# Tuning a minibinder against an inorganic diphosphatase

The target is an inorganic diphosphatase from Nocardiaceae, an enzyme that splits pyrophosphate into phosphate.

Target sequence, possibly a single domain: MARHYLGQPVGLVFDRPYGSLHPVHGFRYEANYGYVPGTLAPDGDELDAYYLGPEYPMQTAHGVCIAIVHRHGDDDDKLVVTPTGTDLDNAHIAAAIAFQEIPGRYDIIRH

Starting minibinder, with 64 residues: NKYANMTSKERKAVIREMFKNATREELEQALKAAKFFAEKYKGEDPYNYAWFADMVEVIKEMLQ

Co-folded model of the target and the binder:
């Protein structure tokens, strides 16, 4: 469950690094985006995550989950992870994910 | 899709703006990742290949 990760350290692998192009919708990723390896292992679906802060491509990172993005009408919860010791308020999170998330169509869940 | 029609010159201009305030350490880390993703996308995704290949070249110039 994604909410278990709130306040927890996590490791991430990026399959959509900062600057990459979405293959269908054509927008550019303005954050490193990927997943927490090995999560939800019984069903094979891994938790998606935004890594916010660095504005350059990365292969992997470690950080702390500071929030969750819950899209309305969807079961897709996504972690918001930052470098350890960095926090962002909800306005900054919303601005940072606006390249992929539509205002008013998700909630930001805090610890 | 505005990124699909960019020339190499246009992509490099966006990339230079992206890194205009980057530290040397950030540029070195970005170069390592850009090389990795350029190789990953080569022959698989021509748009992302072009983007990361141009990024490698720009970052190399900035590190000179």
């Amino acid at each position: 469950m994604a909410r278990h990760y709130l306040g927890q350290p996590v490791g991430l692998v990026f399959d959509r690094p900062y600057g990459s192009l979405h293959p269908v919708h054509g927008f550019r990723y303005e954050a490193n985006y990927g997943y927490v390896p090995g999560t939800l292992a019984p069903d094979g679906d891994e938790l998606d995550a935004y890594y916010l802060g660095p504005e350059y491509p990365m292969q992997t990172a470690h950080g702390v989950c500071i929030a969750i993005v819950h899209r309305h009408g969807d079961d897709d919860d996504k972690l918001v992870v930052t470098p350890t010791g960095t926090d962002l308020d909800n306005a900054h999170i919303a601005a940072a994910i606006a390249f992929q998330e539509i205002p008013g169509r998700y909630d930001i869940i805090r610890h | 899709n505005k990124y699909a029609n960019m020339t190499s010159k246009e992509r490099k201009a966006v990339i230079r703006e992206m890194f205009k305030n980057a530290t040397r350490e950030e540029l070195e880390q970005a170069l390592k990742a850009a090389k990795f993703f350029a190789e990953k996308y080569k022959g698989e995704d021509p748009y992302n290949y072009a983007w990361f290949a141009d990024m490698v070249e720009v970052i190399k110039e900035m590190l000179q």

The site spans strands and loops. One stretch of the target runs from Phe14 to Leu21, another from Gly26 to Arg28, and a loop supplies Glu55 to Gln59. The binder meets them mainly with its second and third helices. All structures and changes in binding here come from computation, not experiment.

Each design mutates the running best, initially the starting binder.

## Design 1: E26F+A33Y+W51N

Binder Glu26 rests on target Tyr56, Ala33 on Pro57 and Met58, and Trp51 on Arg28, with a hydrogen bond to the Gly19 backbone. Replacing all three is predicted to destabilize the complex severely. No reliable pose emerges. Tyrosine may crowd alanine's spot, while asparagine offers far less surface than tryptophan.

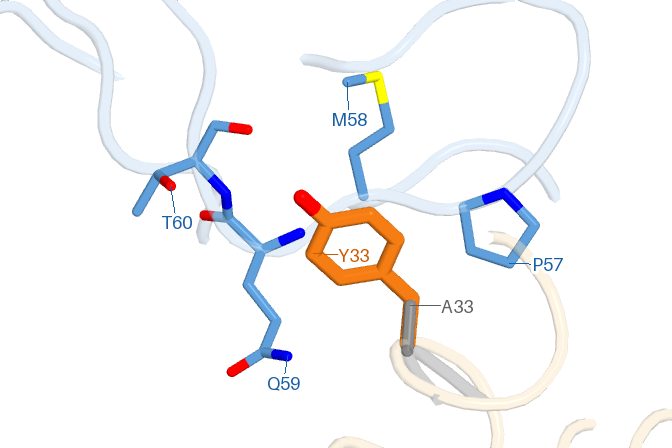
A33Y overlaid on the earlier pose near target Pro57 and Met58, with the old side chain gray, the new one orange and the target blue. Here and below, any dashes link polar atoms that lie close in one sampled model; the description keeps to bonds found in a majority of the models.

## Design 2: F19M+F37I+Y47R

The binder's Phe19 touches target Tyr56, its Phe37 lies against Pro17 and Gln59, and its Tyr47 grazes Leu21. Computed binding goes down sharply. The binder's placement becomes uncertain, perhaps because three aromatic rings disappear together.

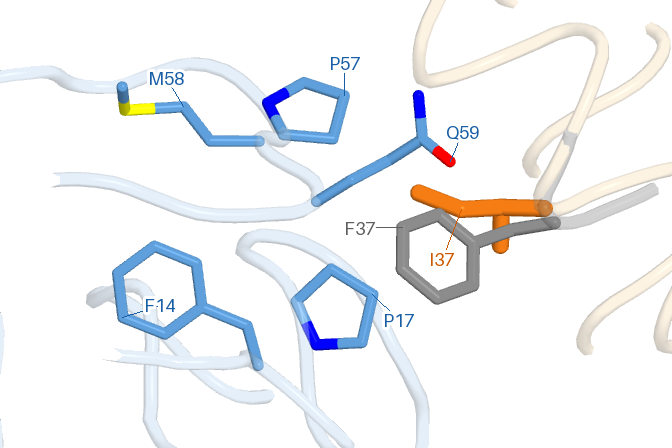
F37I beside target Pro17 and Gln59.

## Design 3: M18E+K32E

Binder Met18, in helix 1, leans on target Tyr18, while Lys32 in helix 2 just reaches target Gln59. The two glutamates are expected to reduce affinity greatly. Added negative charge could be responsible, but there is no dependable structure to check.

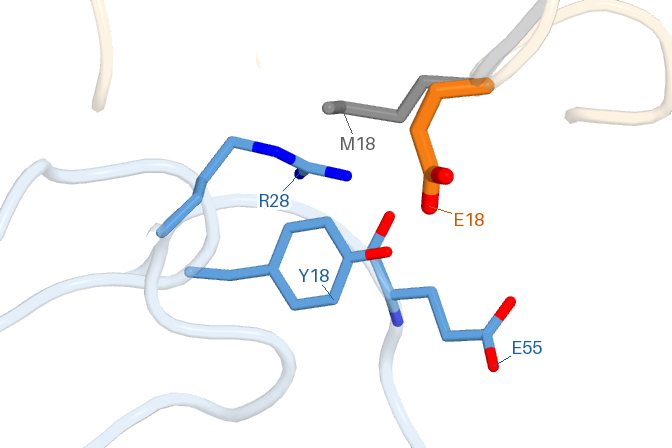
M18E overlaid on the earlier pose near target Tyr18, Arg28 and Glu55.

## Design 4: Q29M+Y47M+F52E

The binder's Gln29 hydrogen-bonds to target Tyr56, its Tyr47 skims Leu21, and its Phe52 nestles among Pro17, Ser20 and Pro57. Predicted binding is much reduced, and the pose is unresolved. A likely cost is placing a charge between two nonpolar proline rings.

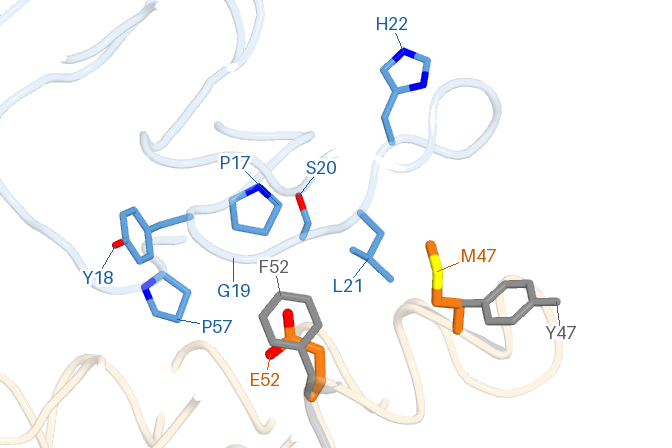
F52E+Y47M overlaid on the earlier pose near target Pro17, Leu21 and Pro57.

## Design 5: M18E+F37W

Binder Met18 contacts target Tyr18, and Phe37 in helix 2 contacts target Pro17 and Gln59. This pair of mutations is expected to hurt.

The binder docks differently. Its Glu18 now meets target Met58 and hydrogen-bonds to the backbone of Gln59 and Thr60, while its Trp37 lies on Pro17 and Ser20. With the whole pose shifted, neither mutation can be judged alone.

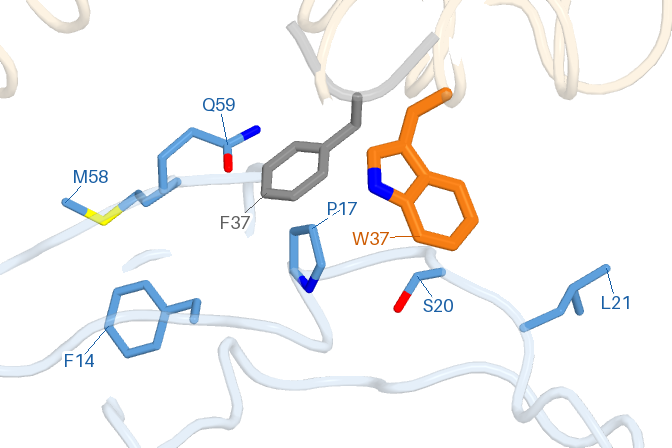
F37W with target Pro17, Ser20 and Gln59.

## Design 6: F36Y+F52L

Binder Phe36 covers target Gln59, and Phe52 in helix 3 fits against target Pro17, Ser20 and Pro57. A large drop in computed binding follows, leaving no trustworthy pose. Leucine may fill the space by the prolines poorly, though the new hydroxyl at position 36 could also matter.

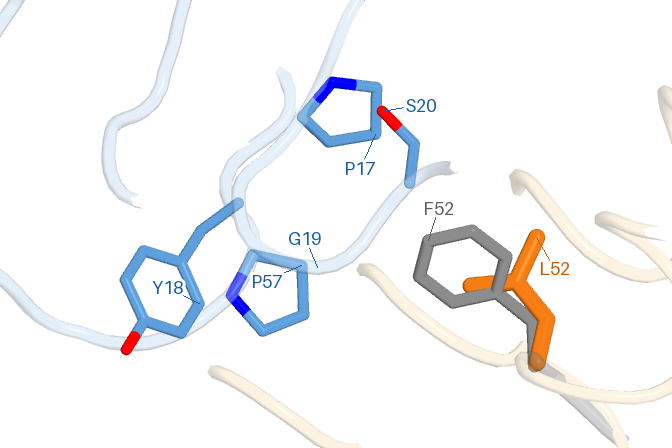
F52L overlaid on the earlier pose near target Pro17, Ser20 and Pro57.

## Design 7: M18L+N48E+A53M

The binder's Met18 touches target Tyr18, and its Asn48 both contacts Leu21 and hydrogen-bonds to that residue's backbone. Binder Ala53 has no consistent target partner. The combination is predicted to be strongly destabilizing for the complex.

Leu18 still reaches target Tyr18, but Glu48 only brushes target Ser20 and Leu21, and binder Phe52 leaves Pro57. Glutamate lacks asparagine's hydrogen-bond donor, which may explain the lost backbone bond.

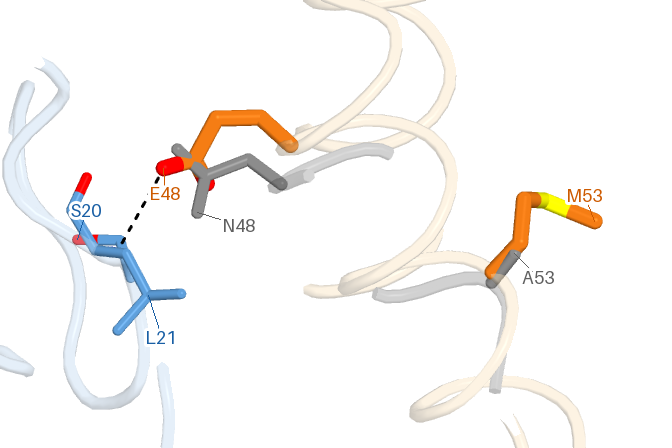
N48E+A53M with target Ser20 and Leu21.

## Design 8: N21K+A22Q+F37W

Asn21 and Ala22 sit in a binder loop without lasting target contacts, while Phe37 touches target Pro17 and Gln59. Computed binding goes up, and this becomes the running best.

Lys21 stays unengaged, but Gln22 hydrogen-bonds to the backbone of target Glu55. Trp37 spreads over target Phe14, Asp15 and Pro17 and bonds to the Met58 backbone. Tryptophan's broader ring and NH donor plausibly suit this patch, although the loop mutations may share the credit.

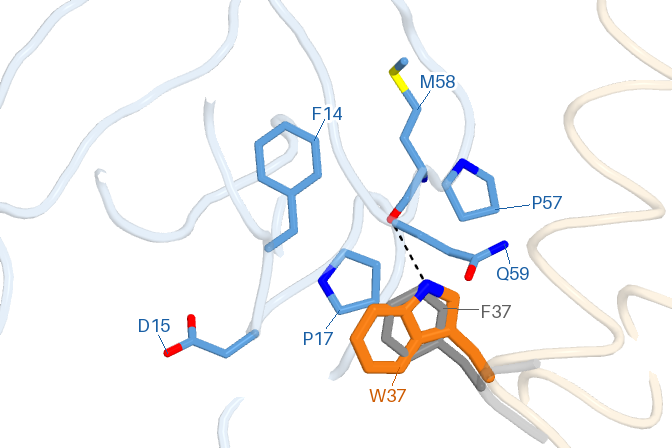
F37W among target Phe14, Asp15, Pro17 and Met58.

## Design 9: F19L+E26Q+F36I

Binder Phe19 now touches target Tyr56 and Pro57, with Glu26 also on Tyr56 and Phe36 on Gln59. With these three replaced, predicted binding is reduced.

Gln26 and Ile36 keep the same partners, and binder Gln29 regains its bond to target Tyr56, but Leu19 scarcely reaches target Glu55 and Tyr56. Losing either aromatic ring could account for the decline.

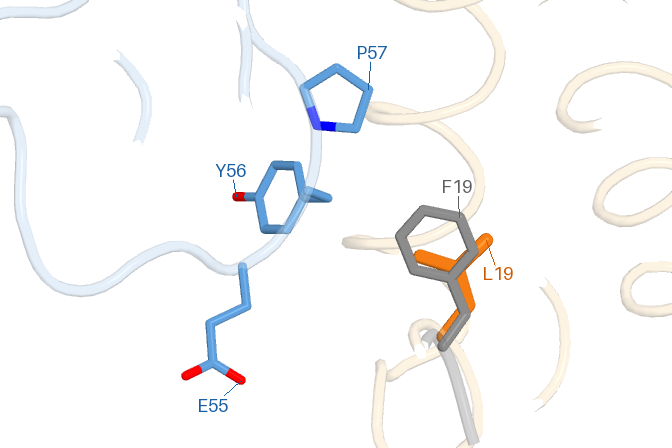
F19L near target Glu55, Tyr56 and Pro57.

## Design 10: Y3E+M18T+F36T

The binder's Tyr3 lies on target Leu21 and Arg28, its Met18 on Tyr18 and Arg28, and its Phe36 on Gln59. These mutations are expected to hurt badly.

Glu3 adds a salt bridge to target Arg28, and binder Gln29 bonds to Tyr56. However, Thr18 retains only target Tyr18, and binder Phe19 loses Pro57. Thr36 still meets target Gln59. The new polar bonds probably cannot repay the lost nonpolar surface.

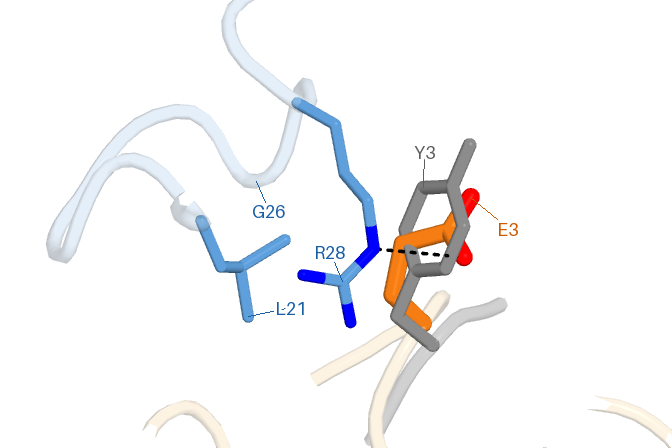
Y3E beside target Leu21, Gly26 and Arg28.

## Design 11: M18E+F19L

In helix 1, Met18 contacts target Tyr18 and Arg28, and Phe19 contacts target Tyr56 and Pro57. Changing both is predicted to stabilize the complex, so the pair carries forward.

Glu18 forms a salt bridge with target Arg28, while Leu19 makes only glancing contacts. Binder Asn1 gains a hydrogen bond to the target's Gly26 backbone, Gln29 gains one to Tyr56, and Tyr47 settles onto Leu21. Both mutations appeared in earlier losing designs, so their value seems to depend on accompanying changes. Here they may allow a small adjustment that favors the charge pair.

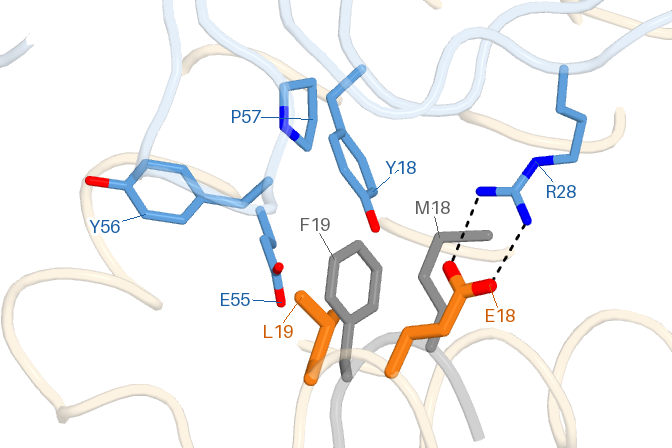
M18E+F19L with target Tyr18, Arg28 and Tyr56.

## Design 12: Y3D+A33I+W51Y

Binder Tyr3 touches target Leu21 and Arg28, Trp51 also rests on Arg28, and Ala33 abuts Pro57 and Met58. Computed binding falls steeply, and the binder cannot be placed with confidence. As in design 1, crowding at position 33 or lost ring surface at position 51 could contribute, as could removing Tyr3.

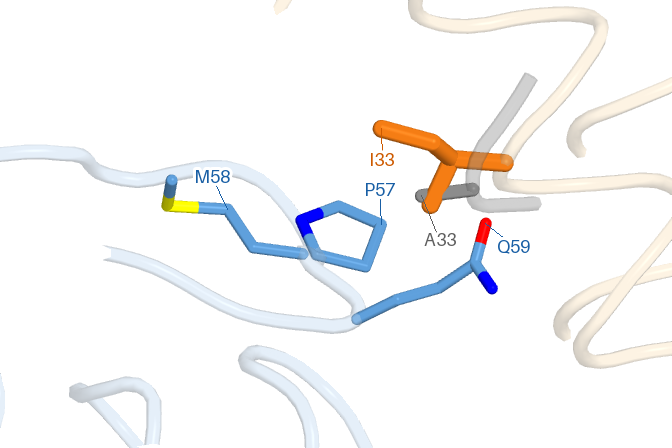
A33I against target Pro57, Met58 and Gln59.

## Design 13: F36Q+W51E

The binder's Phe36 and Trp51 lie against target Gln59 and Arg28, respectively. Their polar replacements are expected to reduce affinity by a wide margin.

Gln36 stays on target Gln59, joined by binder Trp37, and Glu51 forms a salt bridge with target Arg28. Binder Tyr47 slips off Leu21. Broad rings appear to serve these positions better than polar groups, even when charges match.

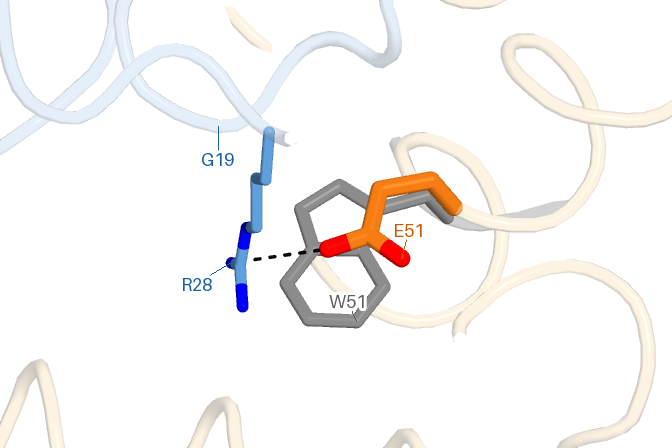
W51E near target Gly19 and Arg28.

## Design 14: E17K+Q29D+A53S

Binder Gln29 hydrogen-bonds to target Tyr56, whereas binder Glu17 and Ala53 have no regular role at the interface. Predicted binding is essentially unchanged, and the running best stays. Asp29 gives up the hydrogen bond, suggesting that it contributes little.

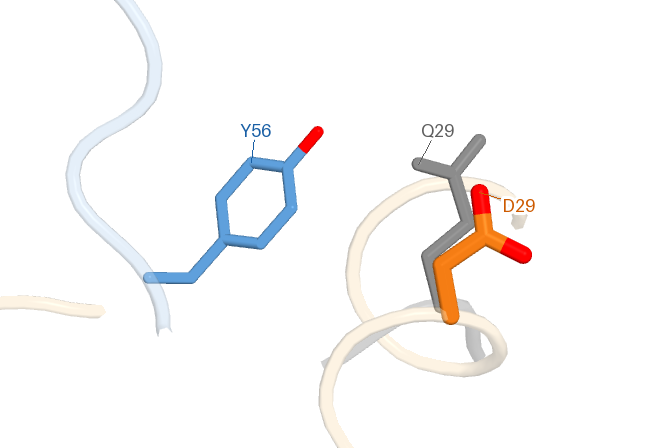
Q29D beside target Tyr56.

## Design 15: F52Y

Binder Phe52 sits among target Pro17, Ser20 and Pro57. Adding a hydroxyl is expected to enhance affinity, making this the running best.

Tyr52 stays against target Ser20 and Pro57 and hydrogen-bonds to the backbone of Pro17, Tyr18 and Ser20, although binder Trp37 loses Asp15. This lone mutation earns the credit. It likely works by satisfying backbone groups while keeping the ring that glutamate and leucine lacked.

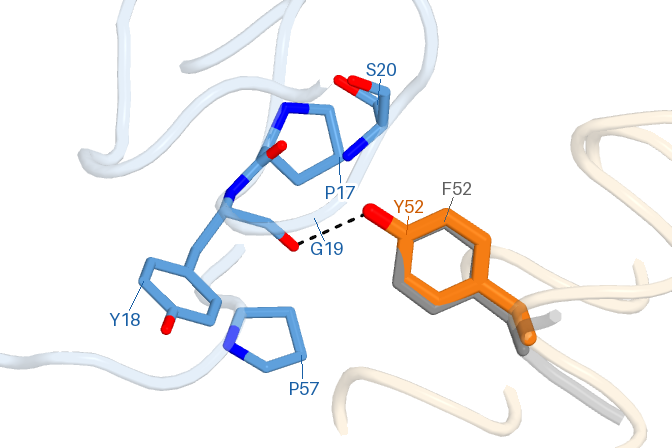
F52Y among target Pro17, Tyr18, Ser20 and Pro57.

## Design 16: E18L+F36V

Binder Glu18 pairs with target Arg28, and binder Phe36 covers Gln59. The mutations are predicted to destabilize the complex substantially.

Leu18 loses the salt bridge and hardly reaches target Tyr18, while the smaller Val36 remains on target Gln59. Binder Asn1 leaves Gly26, though Trp37 recovers Asp15. The missing charge and the missing ring are both plausible causes.

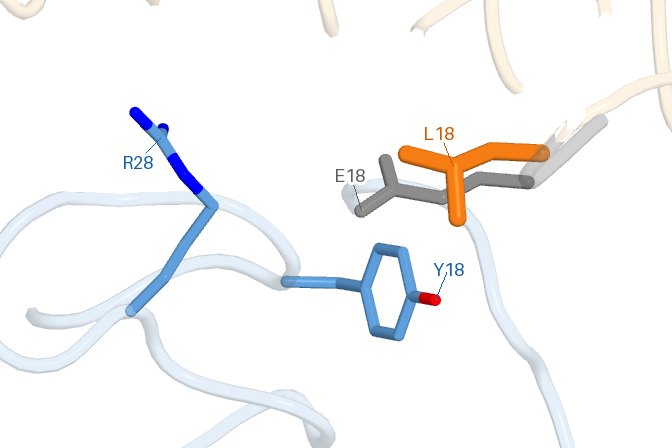
E18L near target Tyr18 and Arg28.

## Design 17: W37L

Binder Trp37 lies over target Phe14 and Pro17 and hydrogen-bonds to the Met58 backbone. With leucine there, computed binding plunges and no convincing pose remains. Leucine's side chain cannot donate that bond and probably covers too little of the patch.

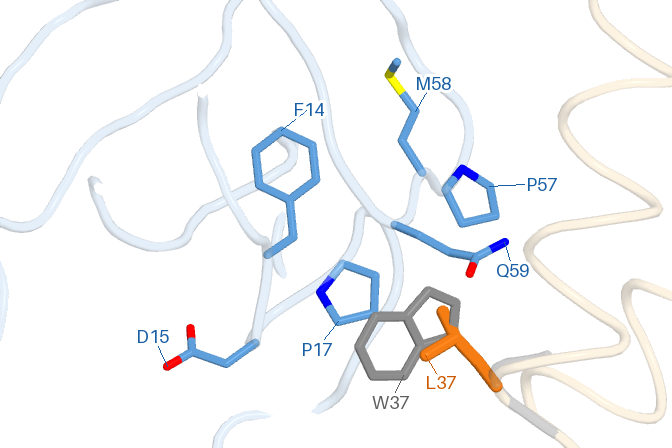
W37L overlaid on the earlier pose near target Phe14, Pro17 and Met58.

## The overall best: M18E+F19L+N21K+A22Q+F37W+F52Y

Design 15, which inherits the mutations of designs 8 and 11, is the overall best. Its predicted binding is greatly improved over the start, and its interface is modelled with confidence.

Final sequence: NKYANMTSKERKAVIREELKKQTREELEQALKAAKFWAEKYKGEDPYNYAWYADMVEVIKEMLQ

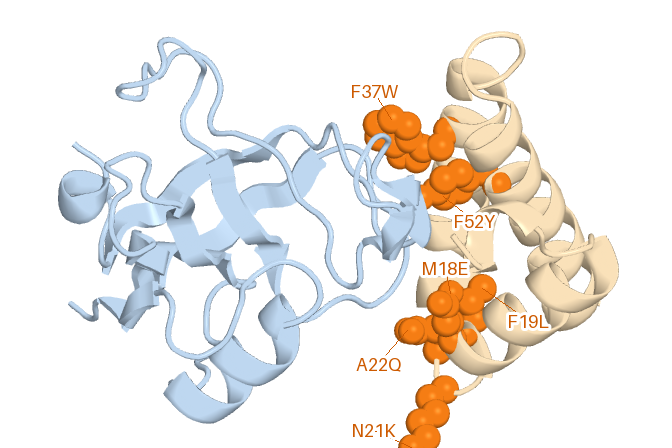
The final complex, with the target pale blue, the binder pale orange and the mutated side chains as orange spheres.

## What this target wants

Above all, the predictions favor aromatic side chains that also hydrogen-bond to the target's backbone. Single mutations support tryptophan at binder position 37, over target Phe14 and Pro17, and tyrosine at position 52, against target Ser20 and Pro57.

Evidence from combined mutations is less direct. Around target Arg28, it favors a glutamate at binder position 18, with the rings of Tyr3 and Trp51 retained. It also favors keeping the binder's small Ala33 against target Pro57 and Met58, its Phe36 over Gln59, and its Asn48 bonded to the Leu21 backbone. The bond from binder Gln29 looks dispensable.

The changes to avoid are swapping those interface rings for smaller or charged side chains, adding bulk at position 33, and putting an acid at position 48. In these models, a salt bridge to target Arg28 does not rescue a design that gives up the ring at position 3 or 51 along with Phe36.